The binder covers a patch of loops and adjoining strands on a lipocalin-like domain-containing protein, where nonpolar side chains lie among polar and charged ones. The binder is a nanobody (VHH), numbered sequentially along its chain rather than by an antibody scheme. All structures, and all verdicts on whether a substitution helps, hurts or leaves binding unchanged, are computed rather than measured.

Target sequence: MKRALLILLTISTIIYASCKKNIDGPGEIYGKWRLTETLNDPGDGSGRYEKVKGPAKYLTLDKAGRFEGDAVPELQTFKVLDSIRLEVTLTTLSKPITYYYKVTATTLVLNPPCFEGCGLKFVRQ

Starting nanobody: QLQLVESGGGLVQAGGSMRLSCAASGFTDDTPVGWHRQAPGKQRELVAKIYAEYTELDDSVKGRFTISRDNTKNTVYLQMNSLKVEDTAVYYCAAIEYVDGDREPYWGQGTQVTVSS

Modelled complex:
Amino acid sequence: MKRALLILLTISTIIYASCKKNIDGPGEIYGKWRLTETLNDPGDGSGRYEKVKGPAKYLTLDKAGRFEGDAVPELQTFKVLDSIRLEVTLTTLSKPITYYYKVTATTLVLNPPCFEGCGLKFVRQ
Amino acid sequence: QLQLVESGGGLVQAGGSMRLSCAASGFTDDTPVGWHRQAPGKQRELVAKIYAEYTELDDSVKGRFTISRDNTKNTVYLQMNSLKVEDTAVYYCAAIEYVDGDREPYWGQGTQVTVSS
Repeated sequence: MKRALLILLTISTIIYASCKKNIDGPGEIYGKWRLTETLNDPGDGSGRYEKVKGPAKYLTLDKAGRFEGDAVPELQTFKVLDSIRLEVTLTTLSKPITYYYKVTATTLVLNPPCFEGCGLKFVRQ
Repeated sequence: QLQLVESGGGLVQAGGSMRLSCAASGFTDDTPVGWHRQAPGKQRELVAKIYAEYTELDDSVKGRFTISRDNTKNTVYLQMNSLKVEDTAVYYCAAIEYVDGDREPYWGQGTQVTVSS
């Protein structure tokens, strides 16, 4: 009975702490994001954002500089360089590269440095 | 505003080689750059691209063309070997710059490559 009460108390504390983190993260980029649109460009600069289909996919950026989630599974870590640039590591590359980003209260746009088809739009969760 | 300076085009004999250059003071190691070409009466096509350590060539030029970057000169090169008459086109350099987080493509004016038989 005392162990069951302690388990319930700890579960409630974890849920409460998670809600507080999601409300006010220390920076605008940190938190959980849902992928909503991708830029599709056939390589001639004519690309446009299109809504994603299928099950919801998420990207989480934490204060320790880690990526988590299934929206862009190759993303490992990030470092905020300035107001528009991230240094990121990928499972698919041997060296860090620069992603560009734009963040508002509700939206995140990530642009990998590819010539075509690499824009990702997210909404904050 | 990123301004691209293309050079290196001209007349070359079939089987010959030519190197095109694309320079801009705003290039970084991560700046995405693509080489496109447009033959008379045809659509512009991407033939090579580079960003960071990644490069890719169109199948029509694989094994004959290479793309490279010299960061000390802020320049991207297209090395064209074993040139064929069908490689005759205006070649355009294009680069991507991000302004306030928005993707902005910039194009060069183009340089003519003419391959004579």

## Trial 1

The substitution is Y to K at position 98, in CDR3. The parent, meaning the best design so far, is the starting nanobody, which has no reliable placement on the target and thus no assignable contacts. The substitution is expected to hurt. The variant cannot be placed either, so no structural reason is available.

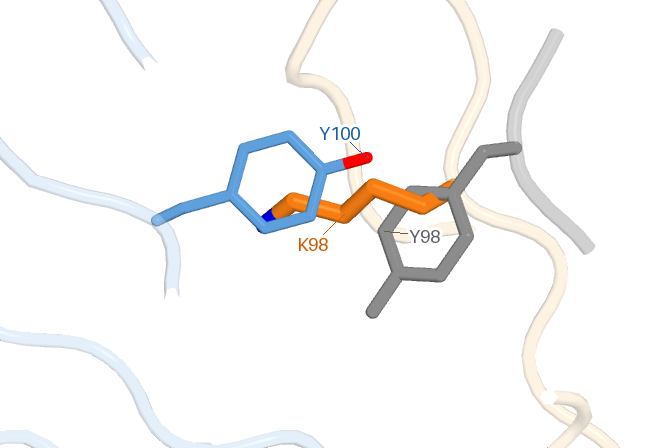
Y to K at position 98 near target Y100, with the parent overlaid on the variant's pose, the old side chain gray, the new one orange and the target blue. In every panel, a dashed line is a polar contact in that particular model; some don't hold up in repeat predictions, and the text doesn't count them.

## Trial 2

This trial combines K to I at position 49 in CDR2 with I to M at position 96 and D to W at position 102 in CDR3. What the old residues touch is unknown. Together the substitutions are expected to hurt. The pose stays uncertain, and none can be singled out.

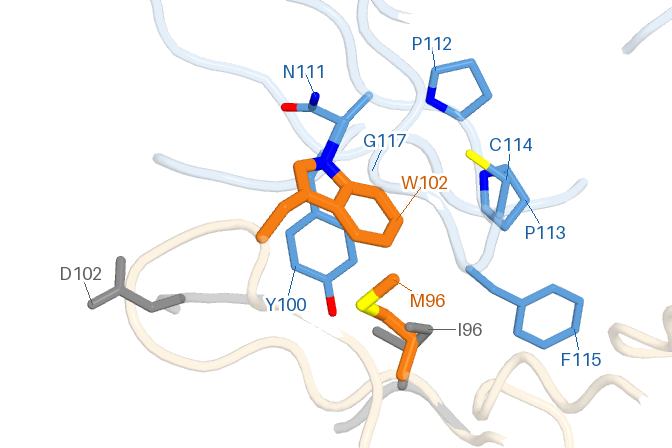
D to W at position 102 and I to M at position 96, overlaid near target Y100, N111 and F115.

## Trial 3

D to R at position 30 reverses a charge in CDR1, while Y to I at position 98 removes a ring from CDR3. Neither old residue has known partners. The pair is expected to hurt, and again there is no dependable interface to explain why.

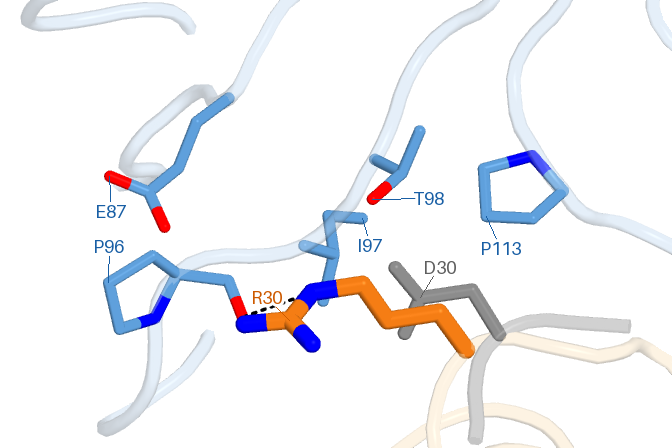
D to R at position 30, with target E87, I97, T98 and P113.

## Trial 4

The substitutions are E to G at position 53 in CDR2, plus G to A at position 101 and R to Y at position 103 in CDR3, all without defined contacts in the parent. Binding is expected to stay about the same. No clear pose emerges, and the parent is retained.

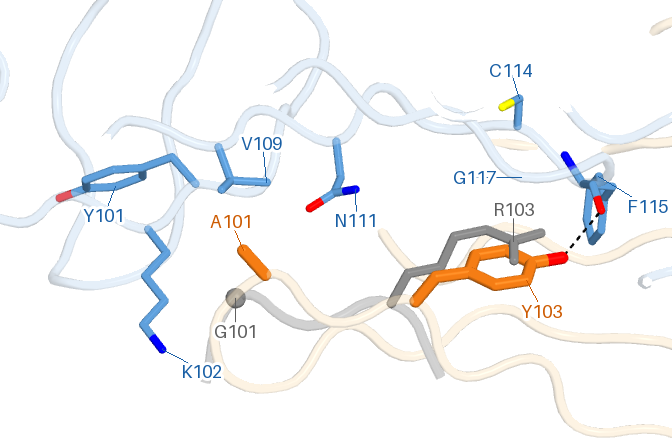
R to Y at position 103 and G to A at position 101, with target Y101, N111 and F115.

## Trial 5

CDR3, its partners still unknown, receives Y to L at position 98 and R to E at position 103. This is expected to hurt. With the variant also unplaced, the cause remains open.

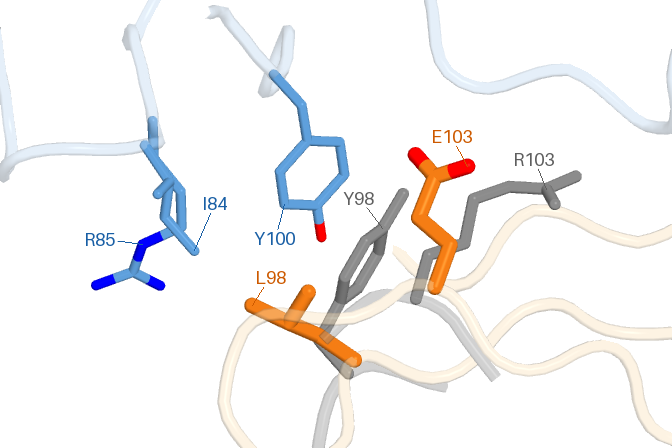
Y to L at position 98 and R to E at position 103, overlaid near target I84, R85 and Y100.

## Trial 6

D to Y at position 29 replaces a small acidic CDR1 residue that has no assignable contacts. The substitution is expected to help greatly, and the variant becomes the parent.

The nanobody now takes a defined pose, with its Y29 against target K95 and I97. An aromatic ring can cover both an isoleucine and the hydrocarbon stem of a lysine, which probably supplies an anchor that aspartate cannot.

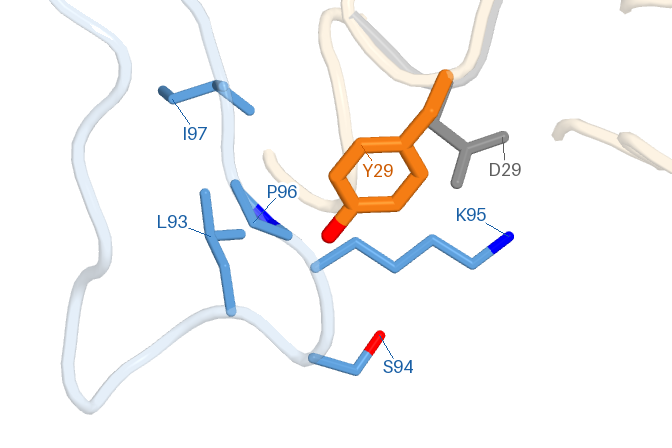
D to Y at position 29, overlaid near target K95, P96 and I97.

## Trial 7

I to N at position 96 alters a CDR3 residue that rests against target F115. It is expected to hurt, so the isoleucine stays.

The asparagine still touches F115 and adds a hydrogen bond to its backbone, but binder R103 loses its bond to the backbone of target C114. The new bond probably does not repay that loss and the cost of putting an amide beside a nonpolar ring.

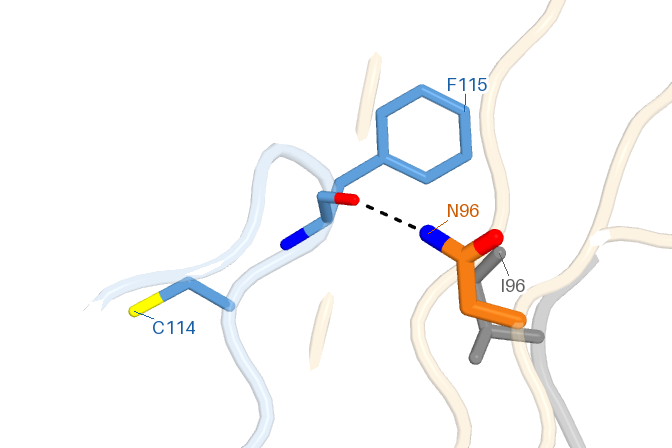
I to N at position 96, with target C114 and F115.

## Trial 8

G to M at position 34 in CDR1 accompanies D to L at position 100 in CDR3. The old residues only graze target F115 and I84, respectively. The combination is expected to hurt badly and is dropped.

Binder L100 remains marginal, while M34 and Y51 now press on target F115. However, framework H36 and L46 lose that ring, and L46 also loses target E116. Methionine may crowd the space F115 occupies, although its effect is not isolated.

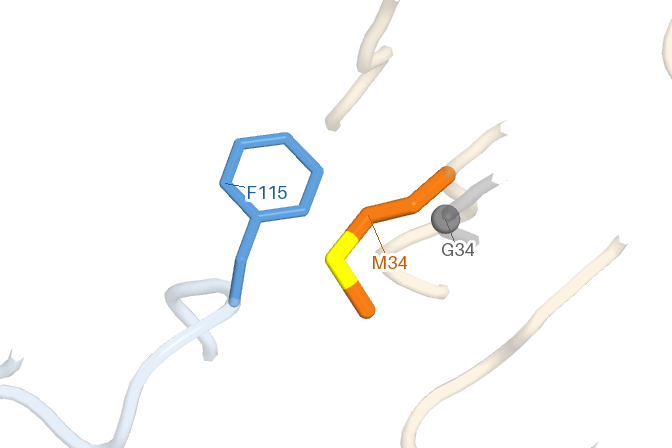
G to M at position 34, with target F115.

## Trial 9

Both substitutions lie in CDR3: Y to W at position 98 and P to K at position 105. The tyrosine lies against target Y100 and P113, and the proline has no consistent partner. The pair is expected to help, and both enter the parent.

Binder W98 keeps target Y100 and trades P113 for N111, while binder K105 just brushes target F115. The broader ring may cover the strand surface better, or removing proline may let the loop settle. The trial cannot separate these possibilities.

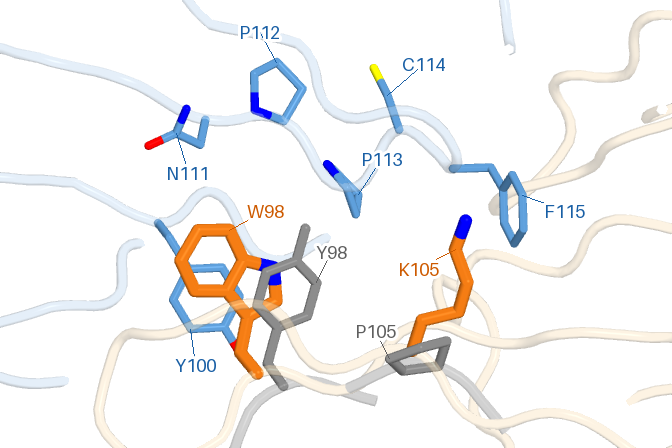
Y to W at position 98 and P to K at position 105, with target Y100, N111, P113 and F115.

## Trial 10

Y to D at position 29 restores the starting residue where tyrosine meets target K95 and I97. The reversal is expected to hurt, and Y29 is kept.

The aspartate finds no lasting contact. Binder D30 and E53 pick up target T98 and S94, but binder A52, Y54 and R103 lose contacts with target L93, T92 and C114, respectively. This supports the idea that the ring steadies the wider interface.

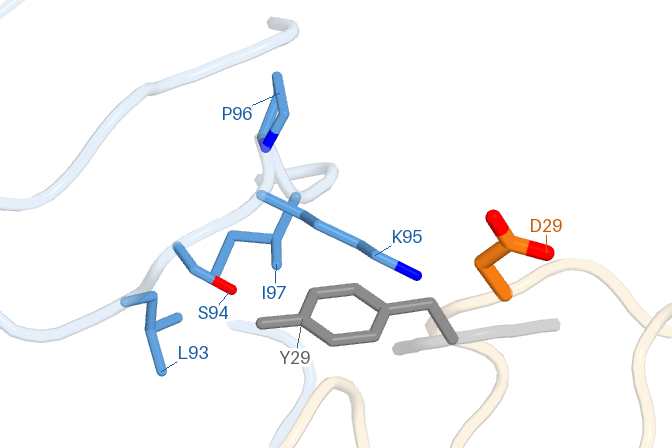
Y to D at position 29, with target L93, K95 and I97.

## Trial 11

R to Y at position 103 replaces the CDR3 residue that hydrogen-bonds to the backbone of target C114 and F115. This is expected to hurt severely, leaving the parent unchanged.

The tyrosine lies along target Y100, N111, P112 and P113 and bonds to the backbone of N111 and P112, while binder Y54 stops packing against target T92. Arginine's flexible reach and hydrogen-bond donors likely suit the C114 and F115 backbone in a way that contacts nearby cannot replace.

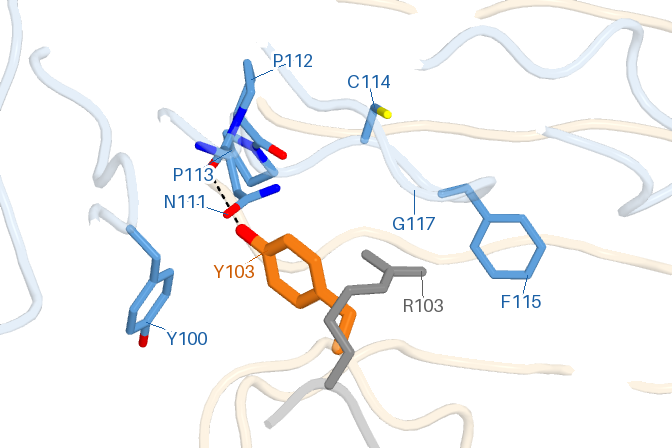
R to Y at position 103, with target Y100, N111, P112, C114 and F115.

## Trial 12

P to Y at position 32 in CDR1 is paired with W to Y at position 98. The proline sits against target P113, C114 and F115, and the tryptophan against target Y100 and N111. The pair is expected to hurt greatly and is not kept.

Binder Y32 has the same partners as proline, and Y98 retains only target Y100. Some contacts appear elsewhere, but binder L46 and K49 lose target E116, breaking the K49 salt bridge. Since an earlier parent accommodates Y98, bulk at position 32 is the likelier cause, though it is not tested alone.

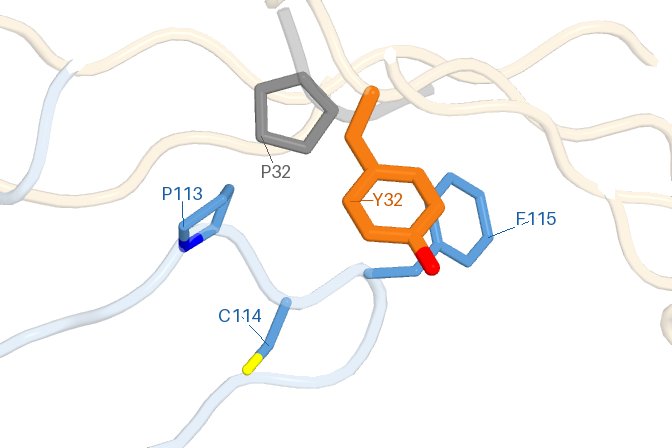
P to Y at position 32, with target P113, C114 and F115.

## Trial 13

This trial makes K to L at position 49, I to M at position 96 and W to M at position 98. The lysine touches target F115 and forms a salt bridge with E116, the isoleucine meets F115, and the tryptophan meets Y100 and N111. The set is expected to hurt substantially, so the parent stands.

Binder L49 keeps only target F115, M96 adds target P113, and M98 keeps only target Y100. Framework L46 loses both F115 and E116. Binder K105 takes over the salt bridge, suggesting that a charge pair from elsewhere does not make up for disturbed packing. Blame cannot be assigned to one substitution.

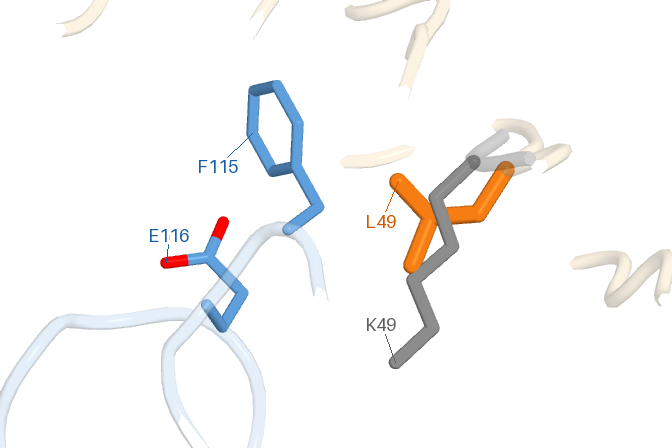
K to L at position 49, with target F115 and E116.

## Trial 14

Y to V at position 51 and Y to I at position 54, both in CDR2, come with W to R at position 98. Binder Y51 contacts target P113 and C114, Y54 contacts target L93 and hydrogen-bonds to T92, and W98 covers target Y100 and N111. The combination is expected to help and becomes the parent.

V51 keeps the same partners, I54 keeps only target L93, and R98 only target Y100. The contacts do not explain the gain. Compact branched side chains may fit these loops more easily, but no single substitution can be credited.

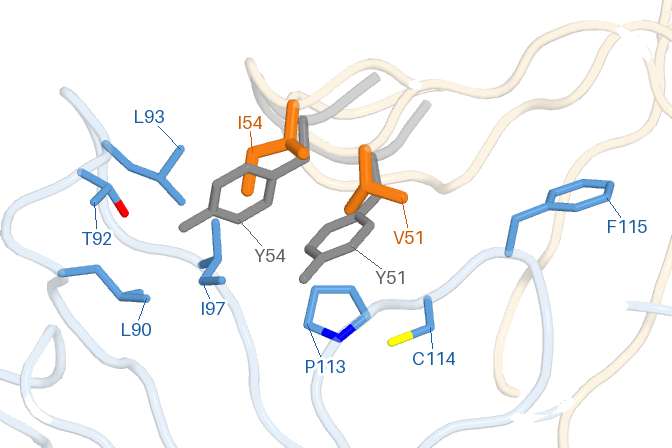
Y to V at position 51 and Y to I at position 54, with target T92, L93, P113 and C114.

## Trial 15

CDR1 receives D to I at position 30 and V to W at position 33, alongside R to T at position 103 in CDR3. The aspartate touches target I97 and P113 and bonds to the T98 backbone, while the valine skims F115. The arginine bonds to the target backbone at C114 and F115 and touches G117.

These substitutions are expected to hurt greatly and are discarded. The variant can no longer be placed reliably. Lost hydrogen bonds are a plausible cause, consistent with trial 11, though the bulky tryptophan may contribute.

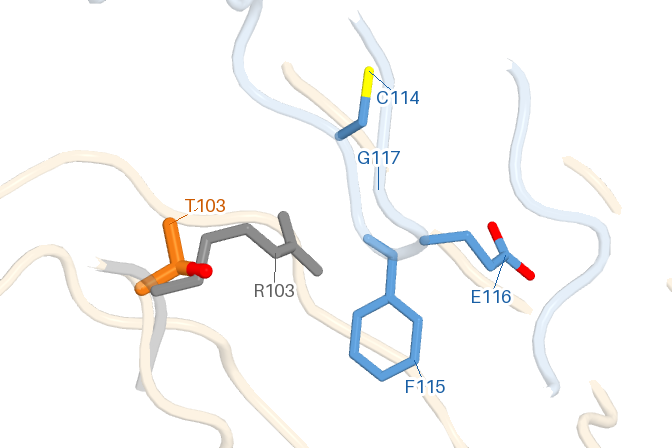
R to T at position 103, overlaid on the parent's pose with target C114, F115, E116 and G117.

## Final design

The best design comes from trial 14 and is predicted to bind far better than the start, with a confidently modelled interface. It carries D to Y at position 29, Y to V at position 51, Y to I at position 54, Y to R at position 98 and P to K at position 105.

Final nanobody: QLQLVESGGGLVQAGGSMRLSCAASGFTYDTPVGWHRQAPGKQRELVAKIVAEITELDDSVKGRFTISRDNTKNTVYLQMNSLKVEDTAVYYCAAIERVDGDREKYWGQGTQVTVSS

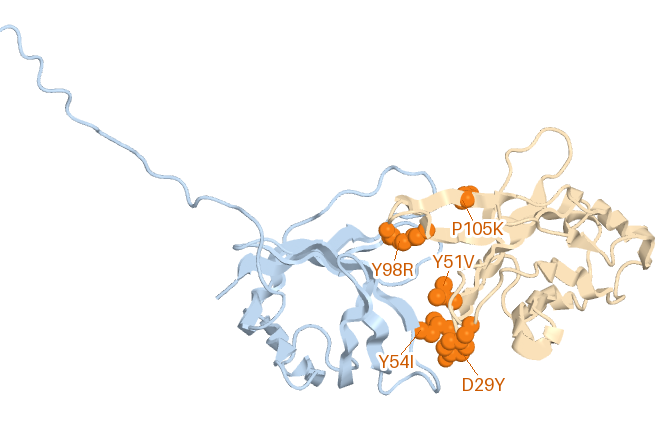
The final complex, with the target pale blue, the binder pale orange and side chains that differ from the start as orange spheres.

## What the target wants

The predictions favor a binder that surrounds target F115, here using P32, H36, L46, K49, A94, I96 and K105, with K49 also pairing with target E116. Single substitutions give the firmest guidance: an aromatic ring at binder position 29 against target K95 and I97, a nonpolar side chain at position 96, and arginine at position 103 to bond with the target backbone.

Evidence from combined substitutions is looser. It favors branched nonpolar residues at binder positions 51 and 54, facing target P113 and L93, and keeping binder D30 by the backbone of target T98. Position 98 accommodates tryptophan or arginine against target Y100.

The predictions argue against aspartate at position 29, asparagine at 96, tyrosine at 103 and, less certainly, added bulk at 32 or 34 or removal of the lysine at 49. New contacts are not expected to pay when they disrupt the existing hold on target C114, F115 and E116.